The target is Enhancer of rudimentary homolog from the mojavensis species complex.

Target sequence: MPHIIVLLQSTHHWASRTYLEYESIDDCMDALCRIFEGFMRLKNLYVDNKNYLLELFNFLDTLEDISCVVMQGDSNMYTPHNKLWIKEQLFLRLDRLDCDGMGY

Starting antibody Fv, numbered sequentially along each chain: VH: QVQLLQGGAGLLKPSETLSLTCAVYGGSSRIDLWSWIRQPPGKGLEWIGEIILSILITYNPSLESRISISVDTSKNQVFLRVRFVTAADTAVYFCSGVKLRSNPDDRDEIWGQGTMVTVSS VL: DIVMTQSPLSLPVTPGEPASISCRSSQSLLNSNGNNYLVWYLQKPGQAPHLLIYLASRRASGVPGRFSGSGSGTDFTLKISRVEVEDVGVYYCMQYRIIPPTFGQGTKLEIK

Structure prediction before any mutation:
């Protein structure tokens, strides 16, 4: 059972809906960053390091919808979370990697 | 060398669904950006849509109600479906692909050979 | 949609002569990052298009040095310093700054 499932819709068209499964919130946040960076590079867009988080959040805002469900403990039940929660988790993840986890 | 090989039915009646495939041949390279483009006979090019990282789909707004693009990552294939075709959908249909590279300044874009699709009147 | 306008639409040349193709967009293709989101393609007879130039001025892998792209904002030029017989075909510009990407009408380069 995945720990987190992301529900994503790229455009207004229903056929652009998909889902992504991850084994941890950290893995999910890292994957969302990789999707953003891959999108930018494939589109020949450059990400300004000084504005990385702002540009990441703007990217998420271009999607028609993004949300997730997170497993409650070890149960088969999931708690839903919206885009704002996802942005908060991305902020926390990136802050840990930049401020506290620089020793990799 | 890596190539894109296209398949699918080329002759349709009005109101049928066009189904085309495009697959990687001559290597195991993963395509990270798939696009579909069409060219009516003797005319210019029209972008149909794209799928990025098998996740992010964007369609040309003029066609979006009738089209779908999907990927089979296990087979390195992309698909195009166009519902309710008319004679206006008669064209050569191309797929194209871009692979993410470790060198950010490299860009290599490969195209399939094209599939002629004719919709009878 | 951004309208892309090419000129000339037909370009007869003698091998060894230079050639120049113009492309104009209805909106600026210049991003705040300093890049122009314009592509040049060549479609040789009976073939799919292939990439020549991206970001207005960068040659794609394997493209001969006789091809160069220039311009910024709304005005762009593809130059061939010395036309070869193998360069015949239809040249398209395409913008990819704003969805949907849109193509010019094409310029048919022919040998006189």
């Amino acid at each position: 059972m995945p720990h987190i499932i992301v529900l994503l819709q790229s455009t207004h068209h229903w056929a652009s809906r998909t889902y992504l499964e991850y084994e941890s919130i950290d893995d999910c946040m890292d994957a969302l960053c990789r999707i953003f960076e891959g999108f930018m590079r494939l589109k020949n867009l450059y990400v300004d390091n000084k504005n990385y988080l702002l540009e990441l959040f703007n990217f998420l805002d271009t999607l028609e919808d993004i949300s997730c469900v997170v497993m409650q403990g070890d149960s088969n039940m999931y708690t839903p979370h919206n885009k704002l929660w996802i942005k908060e988790q991305l902020f926390l993840r990136l802050d840990r990697l930049d401020c506290d986890g620089m020793g990799y | 060398q890596v190539q894109l090989l296209q398949g699918g039915a080329g002759l349709l009646k009005p109101s049928e669904t066009l189904s085309l495939t495009c697959a990687v041949y001559g290597g195991s390279s993963r395509i990270d950006l798939w696009s579909w483009i069409r060219q009516p006979p003797g005319k210019g090019l029209e972008w149909i849509g794209e799928i990025i990282l098998s996740i992010l789909i964007t369609y040309n707004p003029s066609l979006e109600s009738r089209i779908s693009i999907s990927v089979d990552t296990s087979k390195n294939q992309v698909f195009l479906r166009v519902r309710f075709v008319t004679a206006a959908d008669t064209a050569v249909y191309f797929c194209s692909g871009v692979k993410l590279r470790s060198n950010p300044d490299d860009r290599d874009e490969i195209w399939g050979q094209g599939t002629m699709v004719t919709v009878s009147s | 949609d951004i309208v892309m306008t090419q000129s000339p639409l037909s370009l007869p040349v003698t091998p060894g002569e230079p050639a120049s193709i113009s492309c104009r967009s209805s909106q600026s293709l210049l991003n705040s990052n300093g890049n122009n989101y314009l592509v040049w393609y060549l479609q040789k007879p009976g073939q799919a298009p292939h990439l020549l130039i991206y970001l207005a001025s960068r040659r794609a892998s394997g493209v001969p040095g006789r091809f160069s792209g220039s311009g910024s904002g709304t005005d762009f030029t593809l130059k061939i310093s010395r036309v070869e017989v193998e360069d015949v075909g239809v040249y398209y510009c395409m913008q990819y700054r704003i969805i949907p990407p849109t193509f010019g009408q094409g310029t048919k380069l022919e040998i006189k």

All structures and binding outcomes here come from a structure prediction model, and none was measured experimentally.

The first mutant carried heavy-chain Ile55Gln, in CDR-H2, where the isoleucine packed against the target's Leu8, Leu20 and Ile35. Computed binding went down, and the starting design remained the running best. Glutamine kept only the Leu20 contact, probably because a polar amide is a poor partner for three aliphatic side chains.

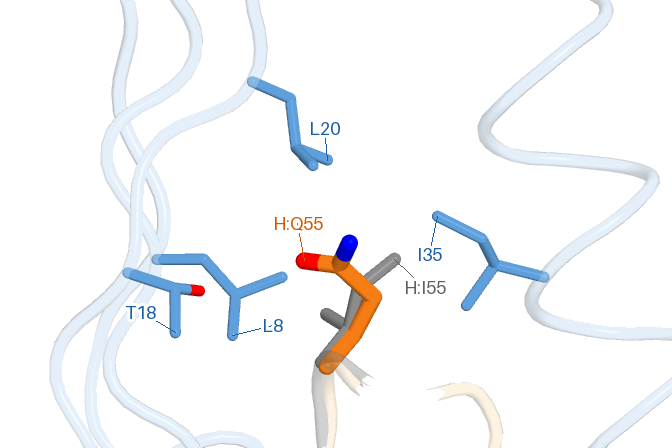
Heavy-chain Ile55Gln is shown with the old side chain in gray, the new one in orange, and target Leu8, Thr18, Leu20 and Ile35 in blue. Each close-up shows one of several predicted models, with close polar atoms joined by dashes; the text counts only contacts that most of the models share.

Heavy-chain Ile57Pro replaced a residue that made a backbone hydrogen bond to target Ser10 and rested on Ser16. Predicted affinity was about the same, so the mutation was not kept. Proline preserved both contacts, although heavy-chain Leu56 lost touch with target Leu8. A bond made through the backbone may depend little on the side chain.

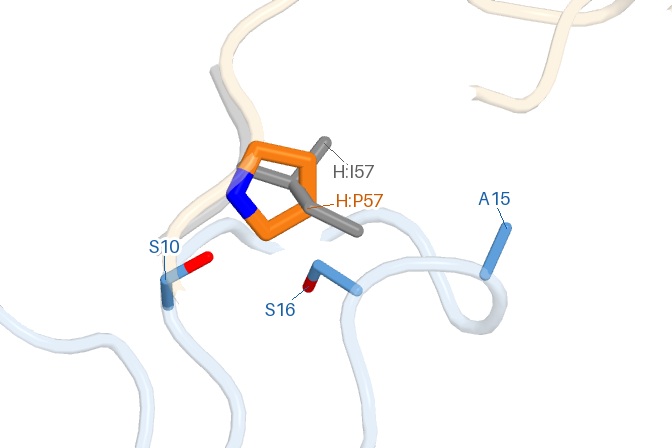
Heavy-chain Ile57Pro is shown near target Ser10, Ala15 and Ser16.

In CDR-L3, light-chain Tyr96Asn removed a ring that lay against target Asn44 and hydrogen-bonded to it. The predicted effect was neutral, and tyrosine stayed. The new asparagine made no lasting contact with the target, suggesting that the original interaction contributed little.

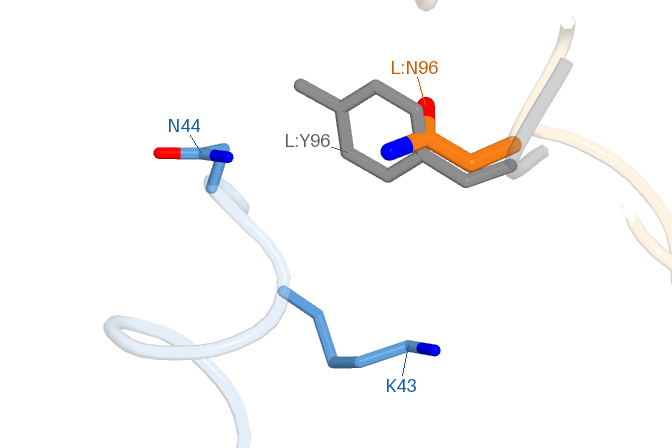
Light-chain Tyr96Asn is shown beside target Lys43 and Asn44.

Light-chain Asn33Tyr and Asn35Arg came together in CDR-L1. Asn33 had only grazed target Leu45 and Tyr46, and Asn35 had grazed Asn44. This mutant outperformed the start in silico and became the running best. Tyr33 packed on target Tyr46 and hydrogen-bonded to Glu55, while Arg35 bonded to the Asn44 backbone and also lay against Tyr46. Heavy-chain Arg101 lost its backbone hydrogen bond to target Arg41. The larger side chains seem to have bridged a gap to the target loop, though this mutant could not divide the credit between them.

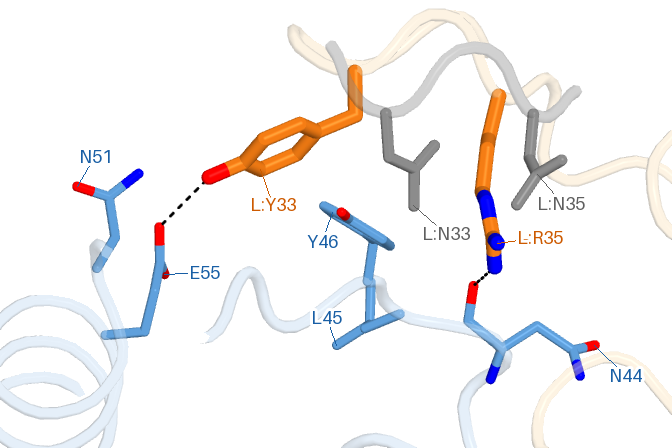
Light-chain Asn33Tyr and Asn35Arg are shown with target Asn44, Leu45, Tyr46, Asn51 and Glu55.

Heavy-chain Ser102Asp altered a CDR-H3 residue that had no stable contact with the target. Predicted affinity was higher, and the mutation joined the running best. The aspartate only brushed target Arg41. Charge attraction or a change in loop shape could have helped, but so faint a contact did not explain the gain.

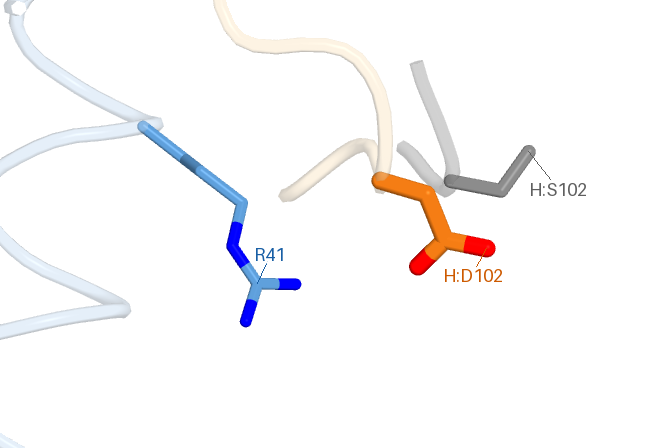
Heavy-chain Ser102Asp is shown near target Arg41.

Light-chain Arg35Ile replaced the recently added arginine, which in the running best packed on target Tyr46. The mutant was a poorer predicted binder, so arginine stayed. Isoleucine scarcely reached Asn44 or Tyr46, and heavy-chain Pro104 and Asp106 lost backbone hydrogen bonds to Asn44, despite some heavy-chain contacts returning elsewhere. Arginine's length probably helped hold this target loop against both chains.

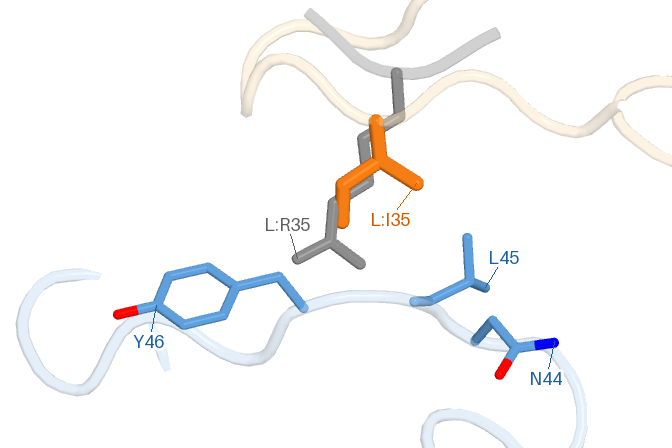
Light-chain Arg35Ile is shown with target Asn44, Leu45 and Tyr46.

The next mutant combined heavy-chain Ile55Asn and Leu100Trp. Ile55 had been packing on target Leu20 and Ile35, and Leu100, in CDR-H3, on Gly38, Arg41 and Leu42. Computed binding went down sharply, and neither mutation was kept. Asn55 merely skimmed Leu8, Thr18 and Leu20, while Trp100 retained Gly38 and Arg41 but lost Leu42. The polar residue at 55 echoed the earlier glutamine, but the bulky tryptophan may have shared responsibility.

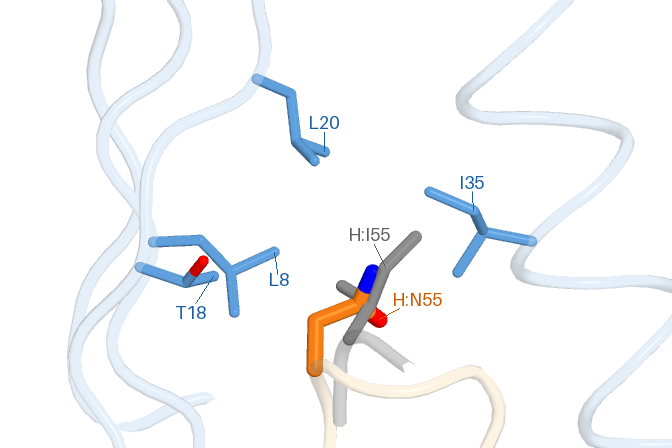
Heavy-chain Ile55Asn, one of the two mutations, is shown with target Leu8, Thr18, Leu20 and Ile35.

Heavy-chain Asp102Asn took the charge off the aspartate that brushed target Arg41. Computed binding held about level, and aspartate was retained. Asparagine touched Arg41 just as lightly. The earlier gain over serine therefore probably did not require a negative charge, and may have reflected the shape these two residues share.

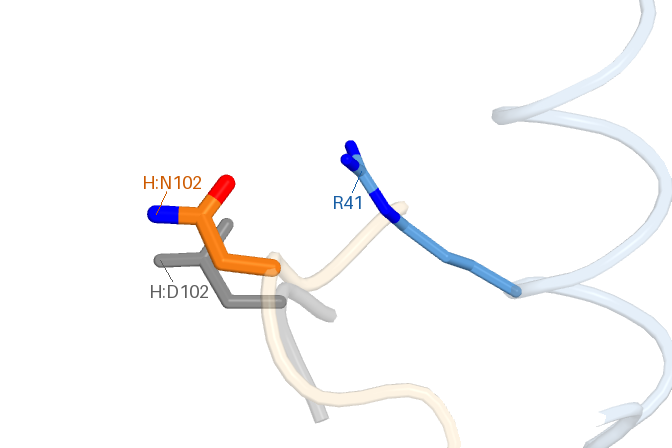
Heavy-chain Asp102Asn is shown near target Arg41.

Heavy-chain Leu100Tyr was paired with light-chain Tyr96Phe. The leucine had contacted target Gly38, Arg41 and Leu42, and the tyrosine had hydrogen-bonded to Asn44. The pair underperformed the running best in silico and was dropped. Tyr100 kept only Arg41, and Phe96, lacking the hydroxyl, just grazed Lys43. Because light-chain position 96 had tolerated asparagine, a poorly fitting ring against the target helix was the likelier cause, although Leu100Tyr was never tested alone.

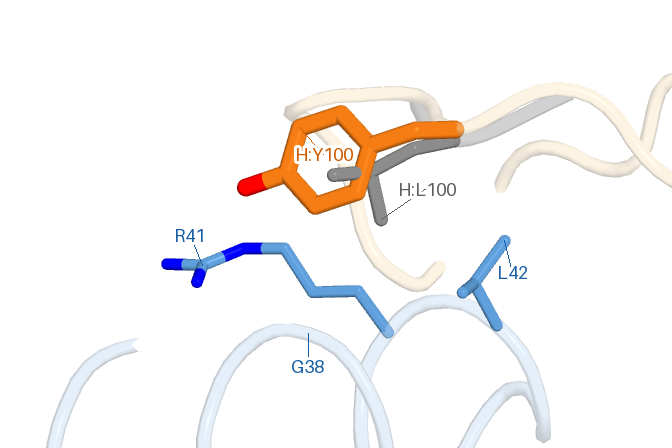
Heavy-chain Leu100Tyr, one of the two mutations, is shown with target Gly38, Arg41 and Leu42.

Light-chain Tyr37Ile changed a CDR-L1 residue that hydrogen-bonded to the backbone of target Asn44 and packed on Asn44 and Leu45. The predicted effect was negligible, leaving the running best as it was. Isoleucine made only glancing contact with Leu45, while light-chain Tyr33 gained packing on target Glu55, which may have offset the loss.

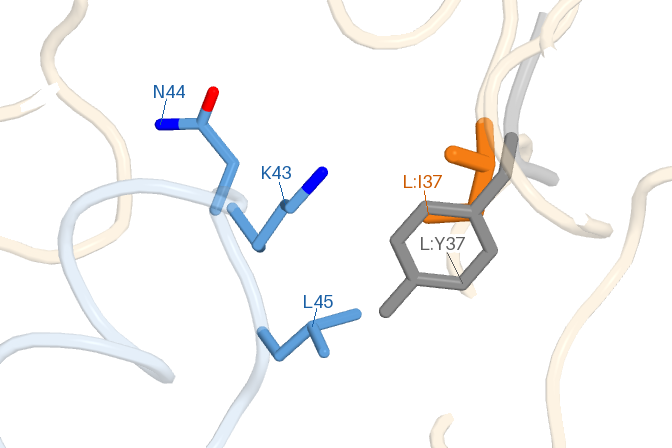
Light-chain Tyr37Ile is shown beside target Lys43, Asn44 and Leu45.

Heavy-chain Glu50Tyr replaced the CDR-H2 glutamate that formed a salt bridge with target Lys43. Predicted affinity was much lower, and glutamate stayed. Tyrosine still hydrogen-bonded to the lysine, and target Tyr46 traded its contact with light-chain Tyr33 for one with heavy-chain Pro104. A neutral hydroxyl probably could not stand in for the charge pair, and the larger ring may also have disturbed the fit.

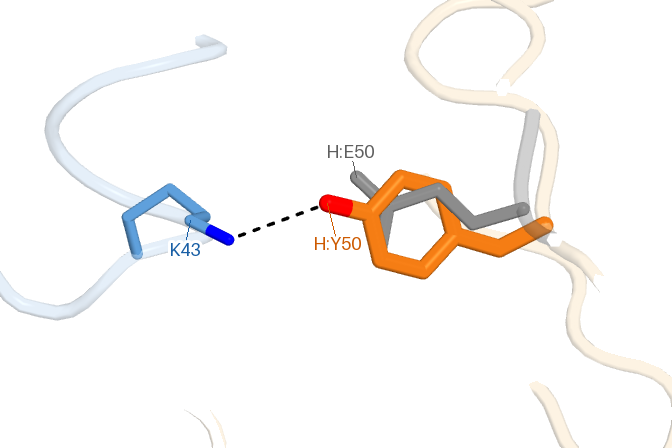
Heavy-chain Glu50Tyr is shown with target Lys43.

Light-chain Tyr37Thr put a small polar residue in place of the ring that contacted target Asn44 and Leu45. The mutant was neither a better nor a poorer predicted binder and was set aside. Threonine made no persistent target contact, while light-chain Tyr33 moved from Tyr46 to Met40, Leu45 and Glu55. Again the neighboring tyrosine may have compensated.

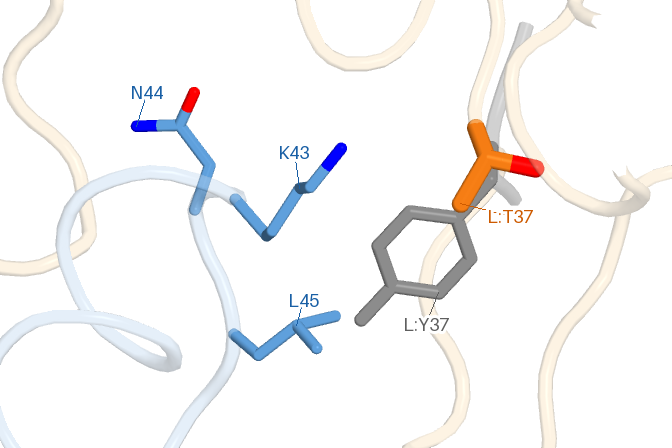
Light-chain Tyr37Thr is shown beside target Lys43, Asn44 and Leu45.

Also in CDR-L1, light-chain Asn31Arg changed a residue that had no regular contact with the target. The predicted effect was positive, making this mutant the running best. Arginine reached target Leu45 only marginally and formed no salt bridge with the target, so the contacts left the improvement unexplained.

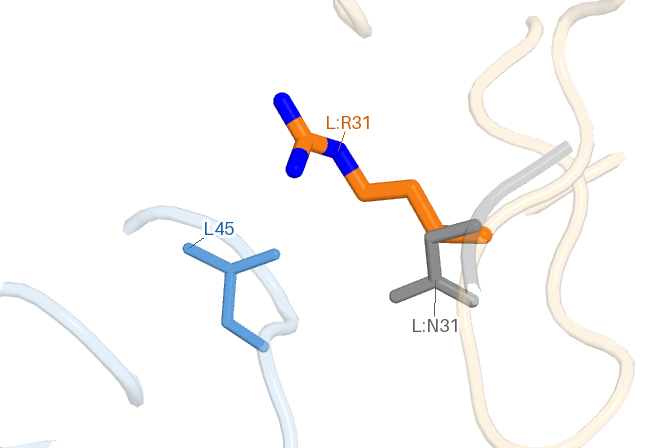
Light-chain Asn31Arg is shown near target Leu45.

Light-chain Ile98Gln swapped a CDR-L3 residue that likewise made no sustained target contact. Predicted affinity was essentially unchanged, and isoleucine was kept. Glutamine found no partner on the target either, consistent with a position outside the interface.

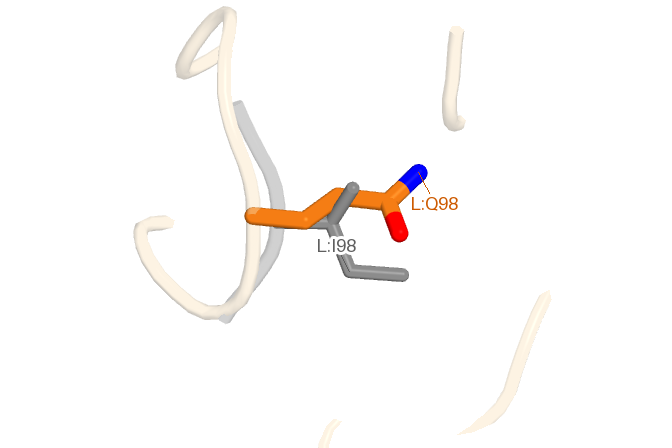
Light-chain Ile98Gln is shown, with no target residue close enough to draw.

Heavy-chain Leu56Gln altered the CDR-H2 leucine that sat against target Leu8, Phe39 and Phe59. The predicted effect was strongly negative, and the mutation was discarded. Glutamine retained only Phe39. Nearby contacts shifted too, with heavy-chain Ile55 losing target Leu20 but gaining a backbone hydrogen bond to Ser10. Placing an amide among these nonpolar side chains probably removed an anchor for the whole loop.

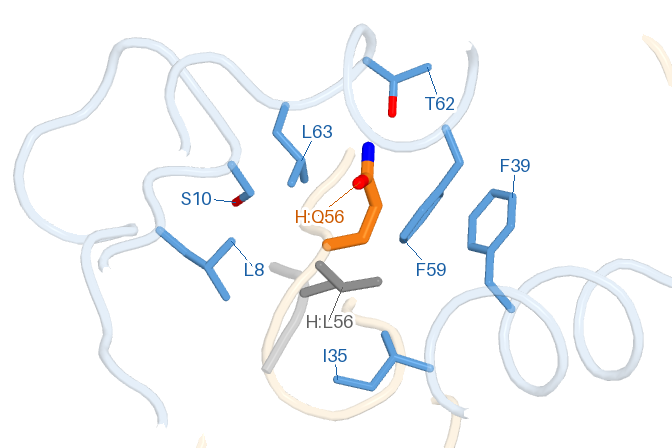
Heavy-chain Leu56Gln is shown with target Leu8, Ser10, Ile35, Phe39, Phe59, Thr62 and Leu63.

Light-chain Tyr37Phe removed just the hydroxyl from the tyrosine that packed on target Asn44 and Leu45 and bonded to the Asn44 backbone. The mutant performed on a par with the running best in silico and was not adopted. Phenylalanine kept the packing without the hydrogen bond. Together with the isoleucine and threonine results, this suggested that neither hydroxyl nor ring was essential.

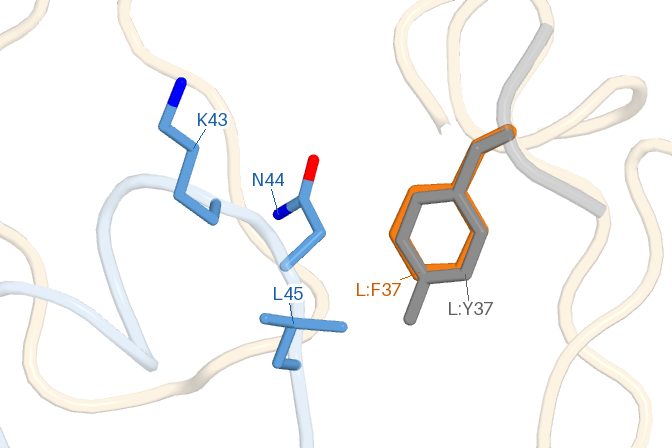
Light-chain Tyr37Phe is shown beside target Lys43, Asn44 and Leu45.

The best design overall carried heavy-chain Ser102Asp and light-chain Asn31Arg, Asn33Tyr and Asn35Arg. It was a far better predicted binder than the start, and its interface was modelled with confidence.

Final sequence: VH: QVQLLQGGAGLLKPSETLSLTCAVYGGSSRIDLWSWIRQPPGKGLEWIGEIILSILITYNPSLESRISISVDTSKNQVFLRVRFVTAADTAVYFCSGVKLRDNPDDRDEIWGQGTMVTVSS VL: DIVMTQSPLSLPVTPGEPASISCRSSQSLLRSYGRNYLVWYLQKPGQAPHLLIYLASRRASGVPGRFSGSGSGTDFTLKISRVEVEDVGVYYCMQYRIIPPTFGQGTKLEIK

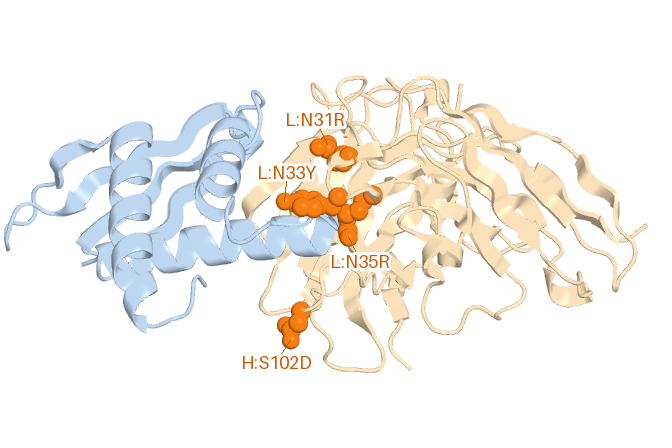
The final complex is shown with the target in pale blue, the binder in pale orange, and side chains that differ from the start as orange spheres.

Against this target, the predictions favor nonpolar side chains at heavy-chain 55 and 56, where isoleucine and leucine covered the target patch of Leu8, Leu20, Ile35, Phe39 and Phe59. They also favor glutamate at heavy-chain 50, opposite target Lys43. Leucine appears preferable at heavy-chain 100, against the helix bearing Gly38, Arg41 and Leu42, though that evidence came only from double mutants.

Along the target loop from Asn44 to Tyr46, the predictions favor a long arginine at light-chain 35, accompanied by tyrosine at 33. Arginine at light-chain 31 and aspartate or asparagine at heavy-chain 102 are also favored, for less clear reasons. Heavy-chain 57 and light-chain 37, 96 and 98 tolerated the single mutations tried, so a visible contact did not always mark an important residue. The changes that the predictions argue against are polar amides in the hydrophobic patch, giving up the salt bridge to Lys43, shortening light-chain Arg35, and probably aromatic rings at heavy-chain 100.